Mutating a nanobody against HrsA

The target is the heat-responsive suppressor HrsA from Spirochaetota, possibly a single domain of it.

Target sequence: MPVLCDFIGQDGFLLHPGFGDARSLFASMLPALGSKCRTEDHEKLLDGLLSREELSSTAIGHECAVPHIHSDLVSETGIVIAVLDRSLDFGEELPVRIVCLLAGPVGETNQHLQLLSRVCQFLYDDEFRARMIACTTVDELRDLVQKRDAR

Starting nanobody, numbered sequentially along the chain: QVQLVESGGGLVQAGGSLRLSCAVSGRSVSTFNSGWFRQAPGKEREFVATIRRSDGETLYADSVKGRFTISRDTAKNMVFLQMNSLKIEDTALYYCAVYSSRSDDIFMVVLKADYWGQGTQVTVSS

Modelled complex:
Amino acid sequence: MPVLCDFIGQDGFLLHPGFGDARSLFASMLPALGSKCRTEDHEKLLDGLLSREELSSTAIGHECAVPHIHSDLVSETGIVIAVLDRSLDFGEELPVRIVCLLAGPVGETNQHLQLLSRVCQFLYDDEFRARMIACTTVDELRDLVQKRDAR
Amino acid sequence: QVQLVESGGGLVQAGGSLRLSCAVSGRSVSTFNSGWFRQAPGKEREFVATIRRSDGETLYADSVKGRFTISRDTAKNMVFLQMNSLKIEDTALYYCAVYSSRSDDIFMVVLKADYWGQGTQVTVSS
């Protein structure tokens, strides 16, 4: 079973990033993909994420959302996790405090399903979510996720 | 109202086969991405297999790939899981789940299914 943290880069944990809406939040998360997606391709990837969100929200309840995109613009699967300092409205009255973004190549569908299933296991754990929201530093958030992923 | 009822579970020897059925009522199964999940005692629920609403593309967890087959029958309004070469670690409560969406996003059945069945127990003995 893939270890989730193998897909989260060093800069892939964001604590209290600035945002005005979903677009600005996702835009702040994409640089954490590093070399997995070229900077000049970020706007196209962002448009794809928002287009996918428009079809049906990726909010999964419990104040969590899991935006995802599968694109030839992404050379390797990457995951970026953000914990917000206030709620973001993902439409349909679904407030969100935790965003787990997955971007990956088109041909890795089984890998993506397994990673998203593991993300869902973490985010449906009420105690784990409360601890994520309570983090005050990025290192604390990273350590929390790494310890859960090792179980 | 949409309801899912699983059946076909039971006790089987390792190496054996079972076929699980999920009867869908209230709406056509053709309107859903569908999936099977399982939960062993003391463990978290895990993804097993999904089938896409629009084209029937199937995807499987690595632990079952090559041994399990998900399928559906729109005339009978059912989803199936054929389980072959069963192993002791396949012992679990198996759930059928569906997700309805304007998008054809098969990942959402894993992330947030709209409807779940009650589950059917599969027990594999040595």

All structures and effects on binding described here are computed predictions, not laboratory measurements.

Trial 1 introduces p.Ala113Pro in the nanobody's CDR3 and gives a predicted gain. Neither side chain holds a steady contact with HrsA, although the binder's Leu59 now also rests against target Asn110. Proline restricts the backbone, so it may help by steadying the loop. This variant becomes the working design.

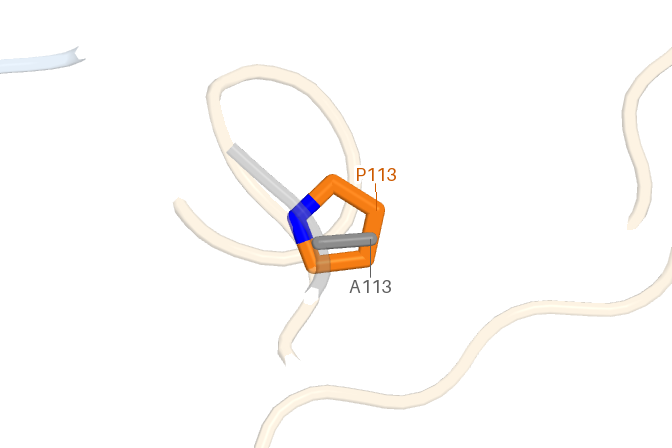
The p.Ala113Pro site, with the old side chain gray and the new one orange; target residues, blue in these close-ups, are too distant to appear. Throughout, dashed lines are the polar contacts of just the one model drawn; the text follows the consensus of the predictions, so the two can differ.

Trial 2 combines p.Leu59Thr in CDR2 with p.Asp105Ser and p.Phe107Trp in CDR3, and the result is predicted to bind more tightly. Thr59 keeps leucine's contacts with target Thr109, Asn110 and Leu113. Ser105 gives up aspartate's salt bridge to target Arg52 and hydrogen bond to His68, and only grazes those residues. Trp107 sits where phenylalanine did, against target His68, His70, Thr109, His112, Leu113 and Leu116, and adds a hydrogen bond to His70. An indole, broad and able to donate such a bond, plausibly suits this partly polar site, but the trial cannot apportion credit. All three mutations are carried forward.

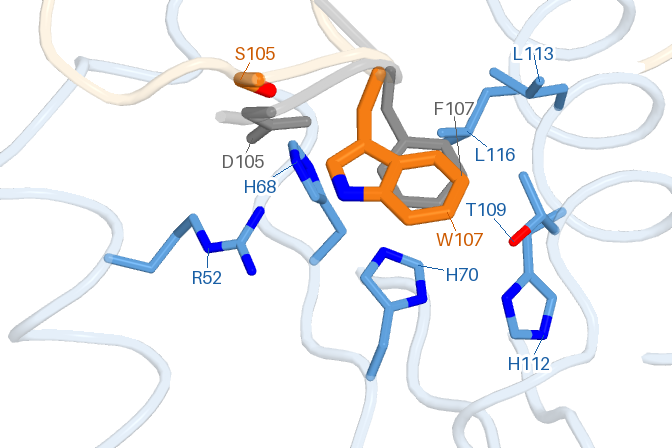
The mutations p.Phe107Trp and p.Asp105Ser, with target Arg52, His68, His70, Leu113 and their neighbors.

In trial 3, p.Ser28Thr in CDR1 scores level with the working design. Neither residue makes lasting contact with the target, so the extra methyl group probably has little to act on. Ser28 stays.

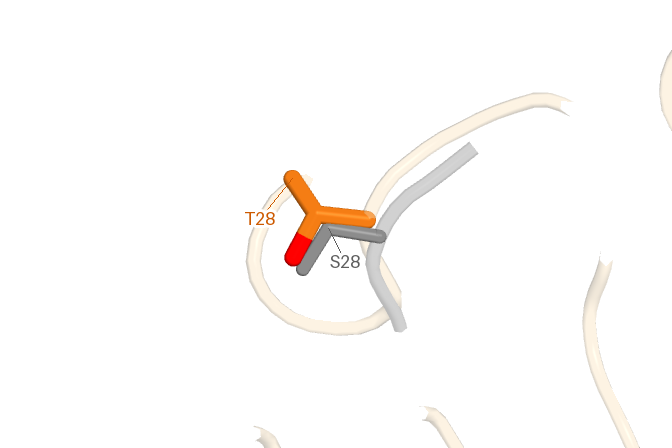
The p.Ser28Thr site, with no target residue near enough to draw.

Trial 4 makes the reversion p.Thr59Leu, with a large predicted loss. Where threonine lay snugly against target Thr109, Asn110 and Leu113, leucine only brushes them. The nanobody shifts, and its framework residues Glu44, Arg45 and Phe47 lose contacts with target Gln121 and Gln114. Leucine did fit here in the starting design, so its effect seems to depend on the rest of the binder. Thr59 is retained.

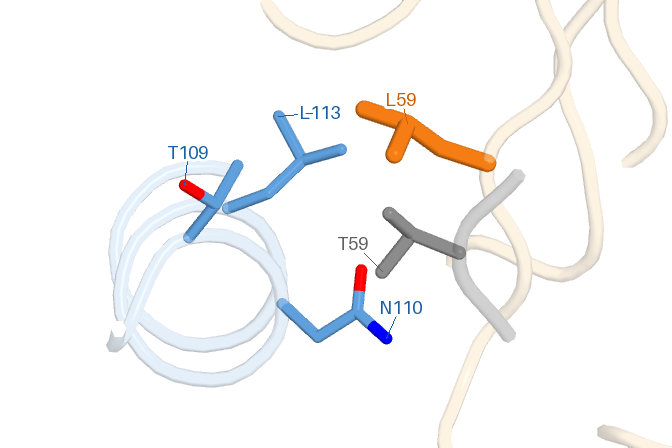
The mutation p.Thr59Leu beside target Thr109, Asn110 and Leu113.

Trial 5 tests p.Val110Trp in CDR3, which scores far below the working design. Valine nestles against Leu113, Leu116 and Ser117 on a target helix, whereas with tryptophan no reliable binding arrangement emerges. The likely reason is that this spot has too little room for an indole. The mutation is dropped.

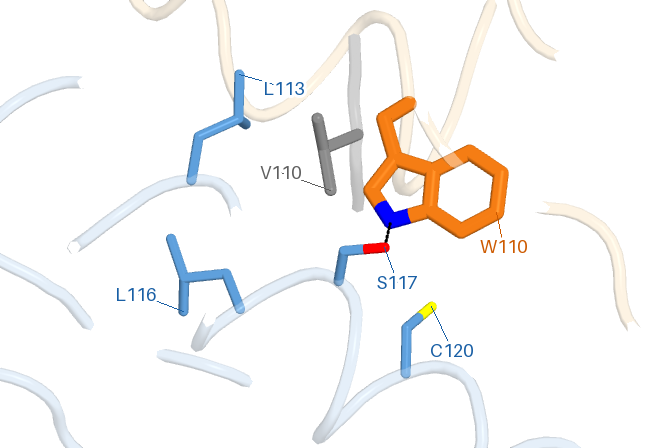
The mutation p.Val110Trp with target Leu113, Leu116, Ser117 and Cys120.

Trial 6 brings together p.Tyr99His, p.Val110Thr and p.Leu111Val, all in CDR3, and is predicted to bind much more weakly. His99 lacks tyrosine's hydrogen bond to target Ser56. Thr110 keeps target Leu113 and forms a backbone hydrogen bond with Ser117, but loses Leu116. Val111 still meets target Leu116 and Cys120, trades Val66 for Ile60, and lacks leucine's backbone hydrogen bond to Tyr124. A more polar residue at 110 and a shorter one at 111 may cover this largely nonpolar surface less well, though no single mutation can be blamed. None is kept.

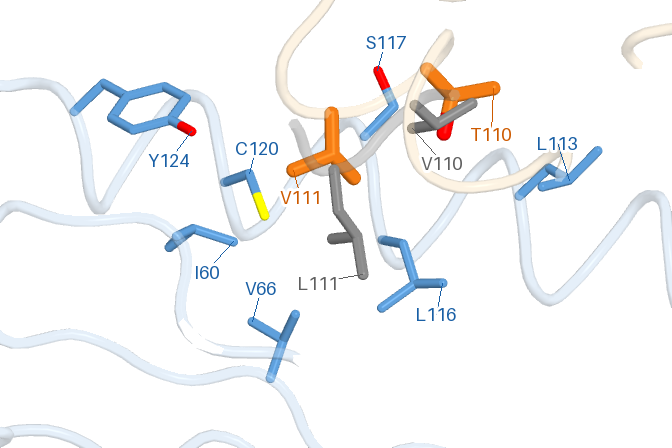
The mutations p.Leu111Val and p.Val110Thr among target Ile60, Val66, Leu113, Leu116, Cys120 and Tyr124.

With p.Thr59Ile, trial 7 produces a large predicted loss. Isoleucine touches the same target residues as threonine, Thr109, Asn110 and Leu113, while the binder's Phe47 loses a backbone hydrogen bond to target Ser117. A small hydroxyl-bearing side chain may suit the polar neighbors better, but the contacts hardly explain so large an effect. The working design is unchanged.

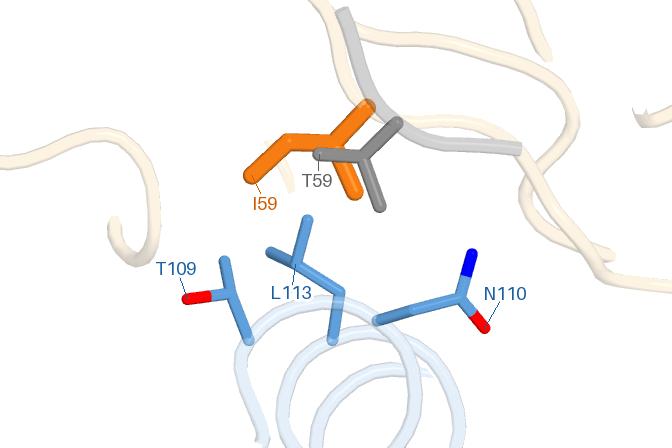
The mutation p.Thr59Ile beside target Thr109, Asn110 and Leu113.

Trial 8 applies p.Thr59Leu, p.Tyr99Pro and p.Trp107Phe, and scores about the same as the working design. This time Leu59 sits properly against target Thr109, Asn110 and Leu113. Pro99 forfeits the hydrogen bond to target Ser56, and Phe107 preserves tryptophan's packing without the bond to His70. Since p.Thr59Leu alone was so costly, the accompanying mutations appear to compensate, perhaps by changing how the binder settles on the target. The set is not adopted.

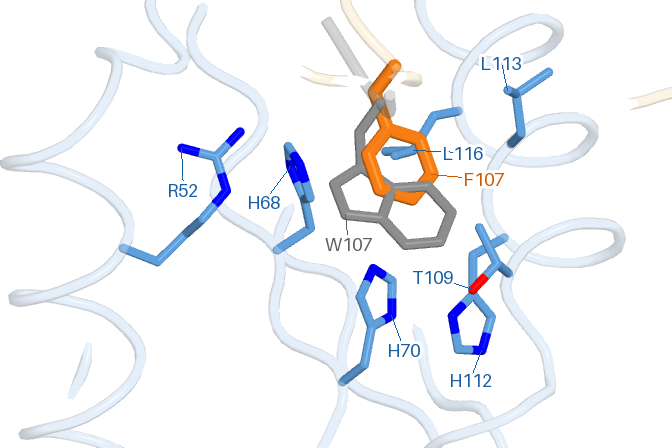
The mutation p.Trp107Phe with target His68, His70, His112, Leu113 and nearby residues.

In trial 9, p.Leu111Trp is predicted to bind far more weakly. Leucine lies against target Val66, Leu116 and Cys120, with its backbone hydrogen-bonded to Tyr124, but the tryptophan variant cannot be placed with confidence. This hydrophobic site probably cannot accommodate a large, rigid ring. Leu111 stays.

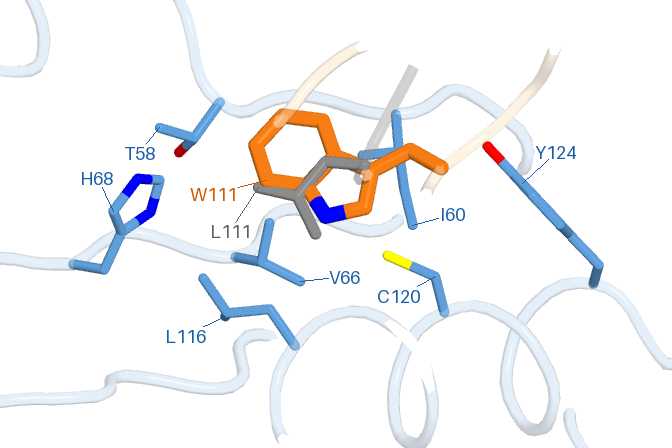
The mutation p.Leu111Trp amid target Ile60, Val66, Leu116, Cys120 and Tyr124.

Trial 10 makes p.Ile106Tyr in CDR3, and the outcome is a predicted loss. Tyrosine presses against target Leu113, which isoleucine only skimmed. In the framework, Phe47 gains contact with target Ser117, and a backbone hydrogen bond to target Gln114 passes from the binder's Asp62 to its Tyr60. These changes offer no clear explanation, and they show that added contact need not improve a design. Ile106 is retained.

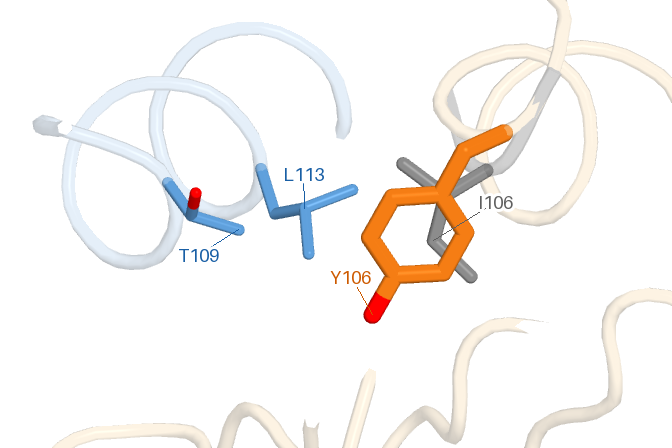
The mutation p.Ile106Tyr near target Thr109 and Leu113.

Trial 11, p.Ser103Val in CDR3, scores far below the working design. Serine lightly touches target Leu55 and Ser56, and valine grazes only Leu55. Farther off, the binder's Arg45 and Phe47 lose backbone hydrogen bonds to target Gln121 and Ser117. The local contacts seem too slight to account for the result; a branched, nonpolar residue may instead disturb the loop's shape. The mutation is discarded.

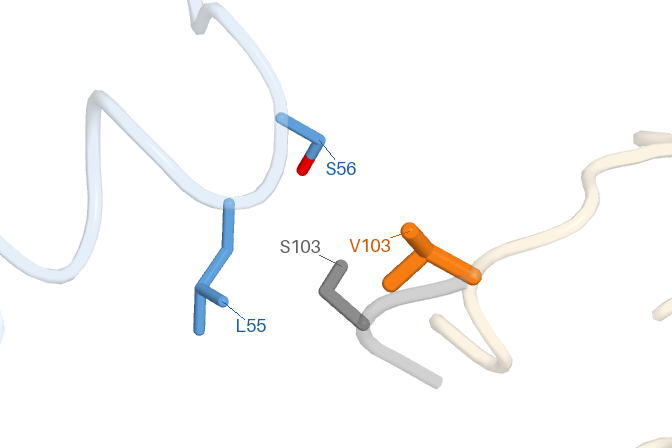
The mutation p.Ser103Val near target Leu55 and Ser56.

Trial 12 joins p.Asn33Leu in CDR1 to the reversions p.Ser105Asp and p.Trp107Phe, and is predicted to bind more weakly. Position 33 has no steady target contact before or after. Asp105 recovers its salt bridge to target Arg52 and hydrogen bond to His68, while Phe107 loses the bond to His70. Restoring the charge pair is thus not enough to offset whatever this combination costs. None of the three is carried forward.

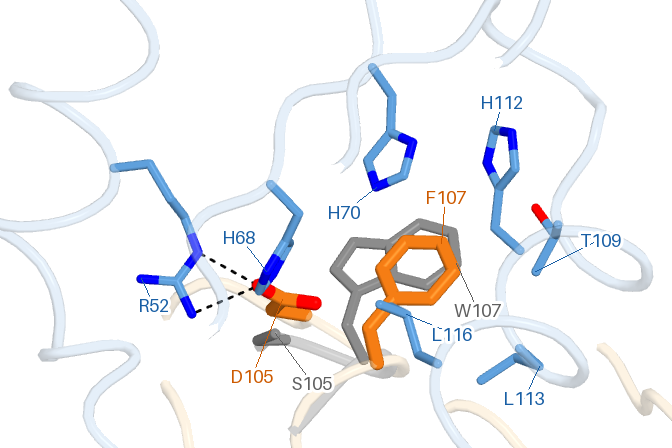
The mutations p.Trp107Phe and p.Ser105Asp with target Arg52, His68, His70 and surrounding residues.

In trial 13, the CDR3 charge reversal p.Lys112Glu causes a large predicted loss. Lysine leans on target Ile60, whereas glutamate makes only glancing contact with Ile60 and Tyr124. Framework contacts with target Gln114, Ser117 and Gln121 are also lost. Lysine's long aliphatic stem may cover isoleucine better than a shorter, acidic side chain can, though charge could matter too. Lys112 stays.

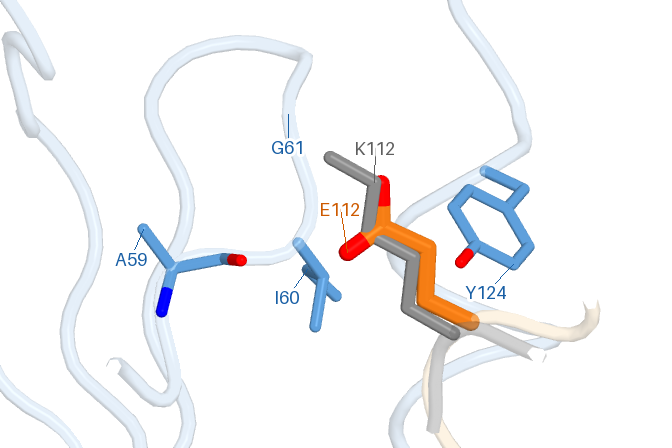
The mutation p.Lys112Glu with target Ala59, Ile60, Gly61 and Tyr124.

Trial 14 tests p.Tyr99Pro alone, and it scores above the working design. Tyrosine's hydrogen bond to target Ser56 disappears, and proline makes no steady contact of its own. Elsewhere, the binder's Leu111 gains target Ile60, Glu44 moves from target Gln121 to Phe122, and Arg45 bonds to Gln121 through side chains instead of the backbone. The benefit is presumably indirect, with proline shaping the base of CDR3, and it may explain the compensation in trial 8. Pro99 joins the working design.

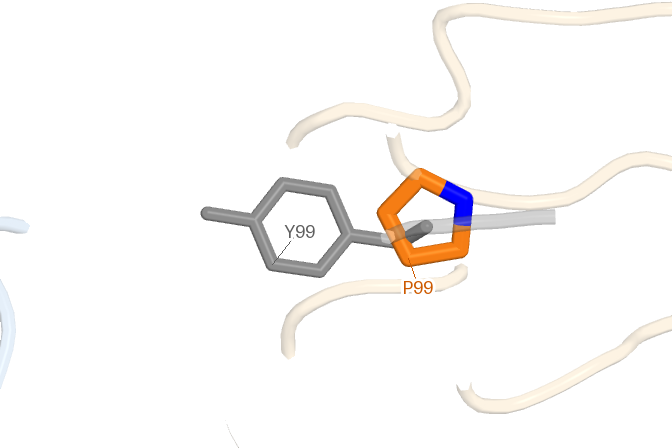
The p.Tyr99Pro site, with the old binder laid onto the new pose and no target residue close enough to draw.

Trial 15 combines p.Thr50Pro in CDR2 with p.Leu111Tyr and p.Pro113Tyr in CDR3, giving a large predicted loss. Beforehand, Thr50 and Pro113 just reach target Leu113 and Tyr124, respectively, while Leu111 rests on target Thr58, Ile60 and His68 and bonds through its backbone to Tyr124. Afterward, no dependable pose is found. Crowding at 111 would agree with trial 9, but adding one proline and removing another could also distort the binder. All three are rejected.

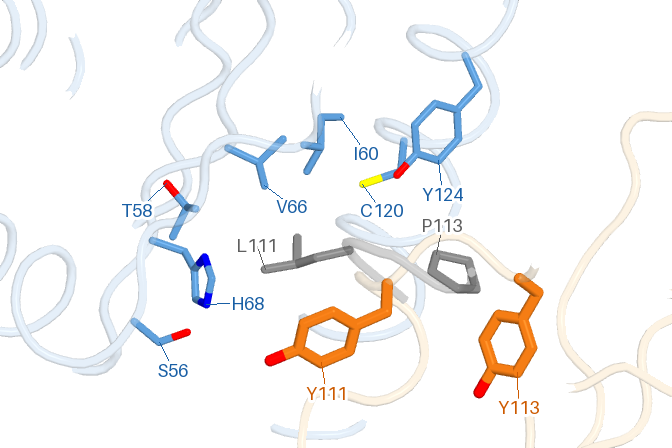
The mutations p.Leu111Tyr and p.Pro113Tyr with target Thr58, Ile60, Val66, His68 and Tyr124.

The best design is therefore that of trial 14, carrying p.Leu59Thr, p.Tyr99Pro, p.Asp105Ser, p.Phe107Trp and p.Ala113Pro. It scores far above the starting nanobody, and its interface is modelled with confidence.

Final sequence: QVQLVESGGGLVQAGGSLRLSCAVSGRSVSTFNSGWFRQAPGKEREFVATIRRSDGETTYADSVKGRFTISRDTAKNMVFLQMNSLKIEDTALYYCAVPSSRSDSIWMVVLKPDYWGQGTQVTVSS

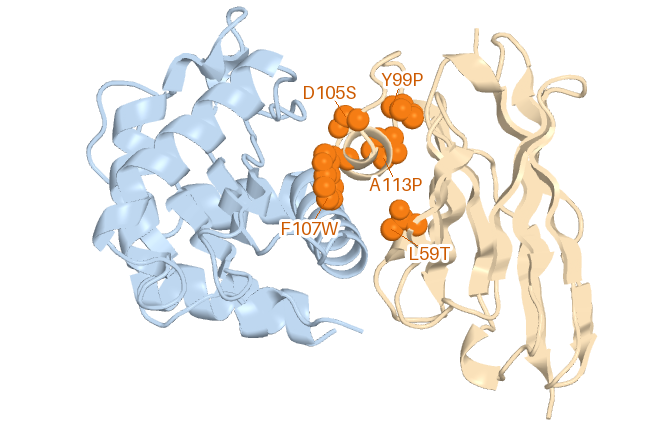
The final complex, with the target pale blue, the binder pale orange and side chains that differ from the start as orange spheres.

The predictions favor a binder that covers the HrsA helix running from Thr109 to Tyr124 and the neighboring Ile60, His68 and His70. In CDR3, this means an aromatic residue at 107, a compact nonpolar valine at 110, leucine at 111 and lysine at 112. Tryptophan occupies 107 in the best design, although its hydrogen bond to His70 does not persist there. In CDR2, small, polar Thr59 is preferred beside target Thr109, Asn110 and Leu113. The framework contributes as well: Phe47 lies on target Leu113, Glu44 forms salt bridges with Arg148 and Arg151, and Arg45, Tyr60 and Asp62 hydrogen-bond to Gln121, Asn110 and Gln114, respectively.

Prolines at binder positions 99 and 113 are favored despite making little or no contact, while the salt bridge from 105 appears dispensable. The predictions argue against bulky aromatics at 106, 110 and 111, valine at 103, glutamate at 112, and leucine or isoleucine as a lone replacement for Thr59.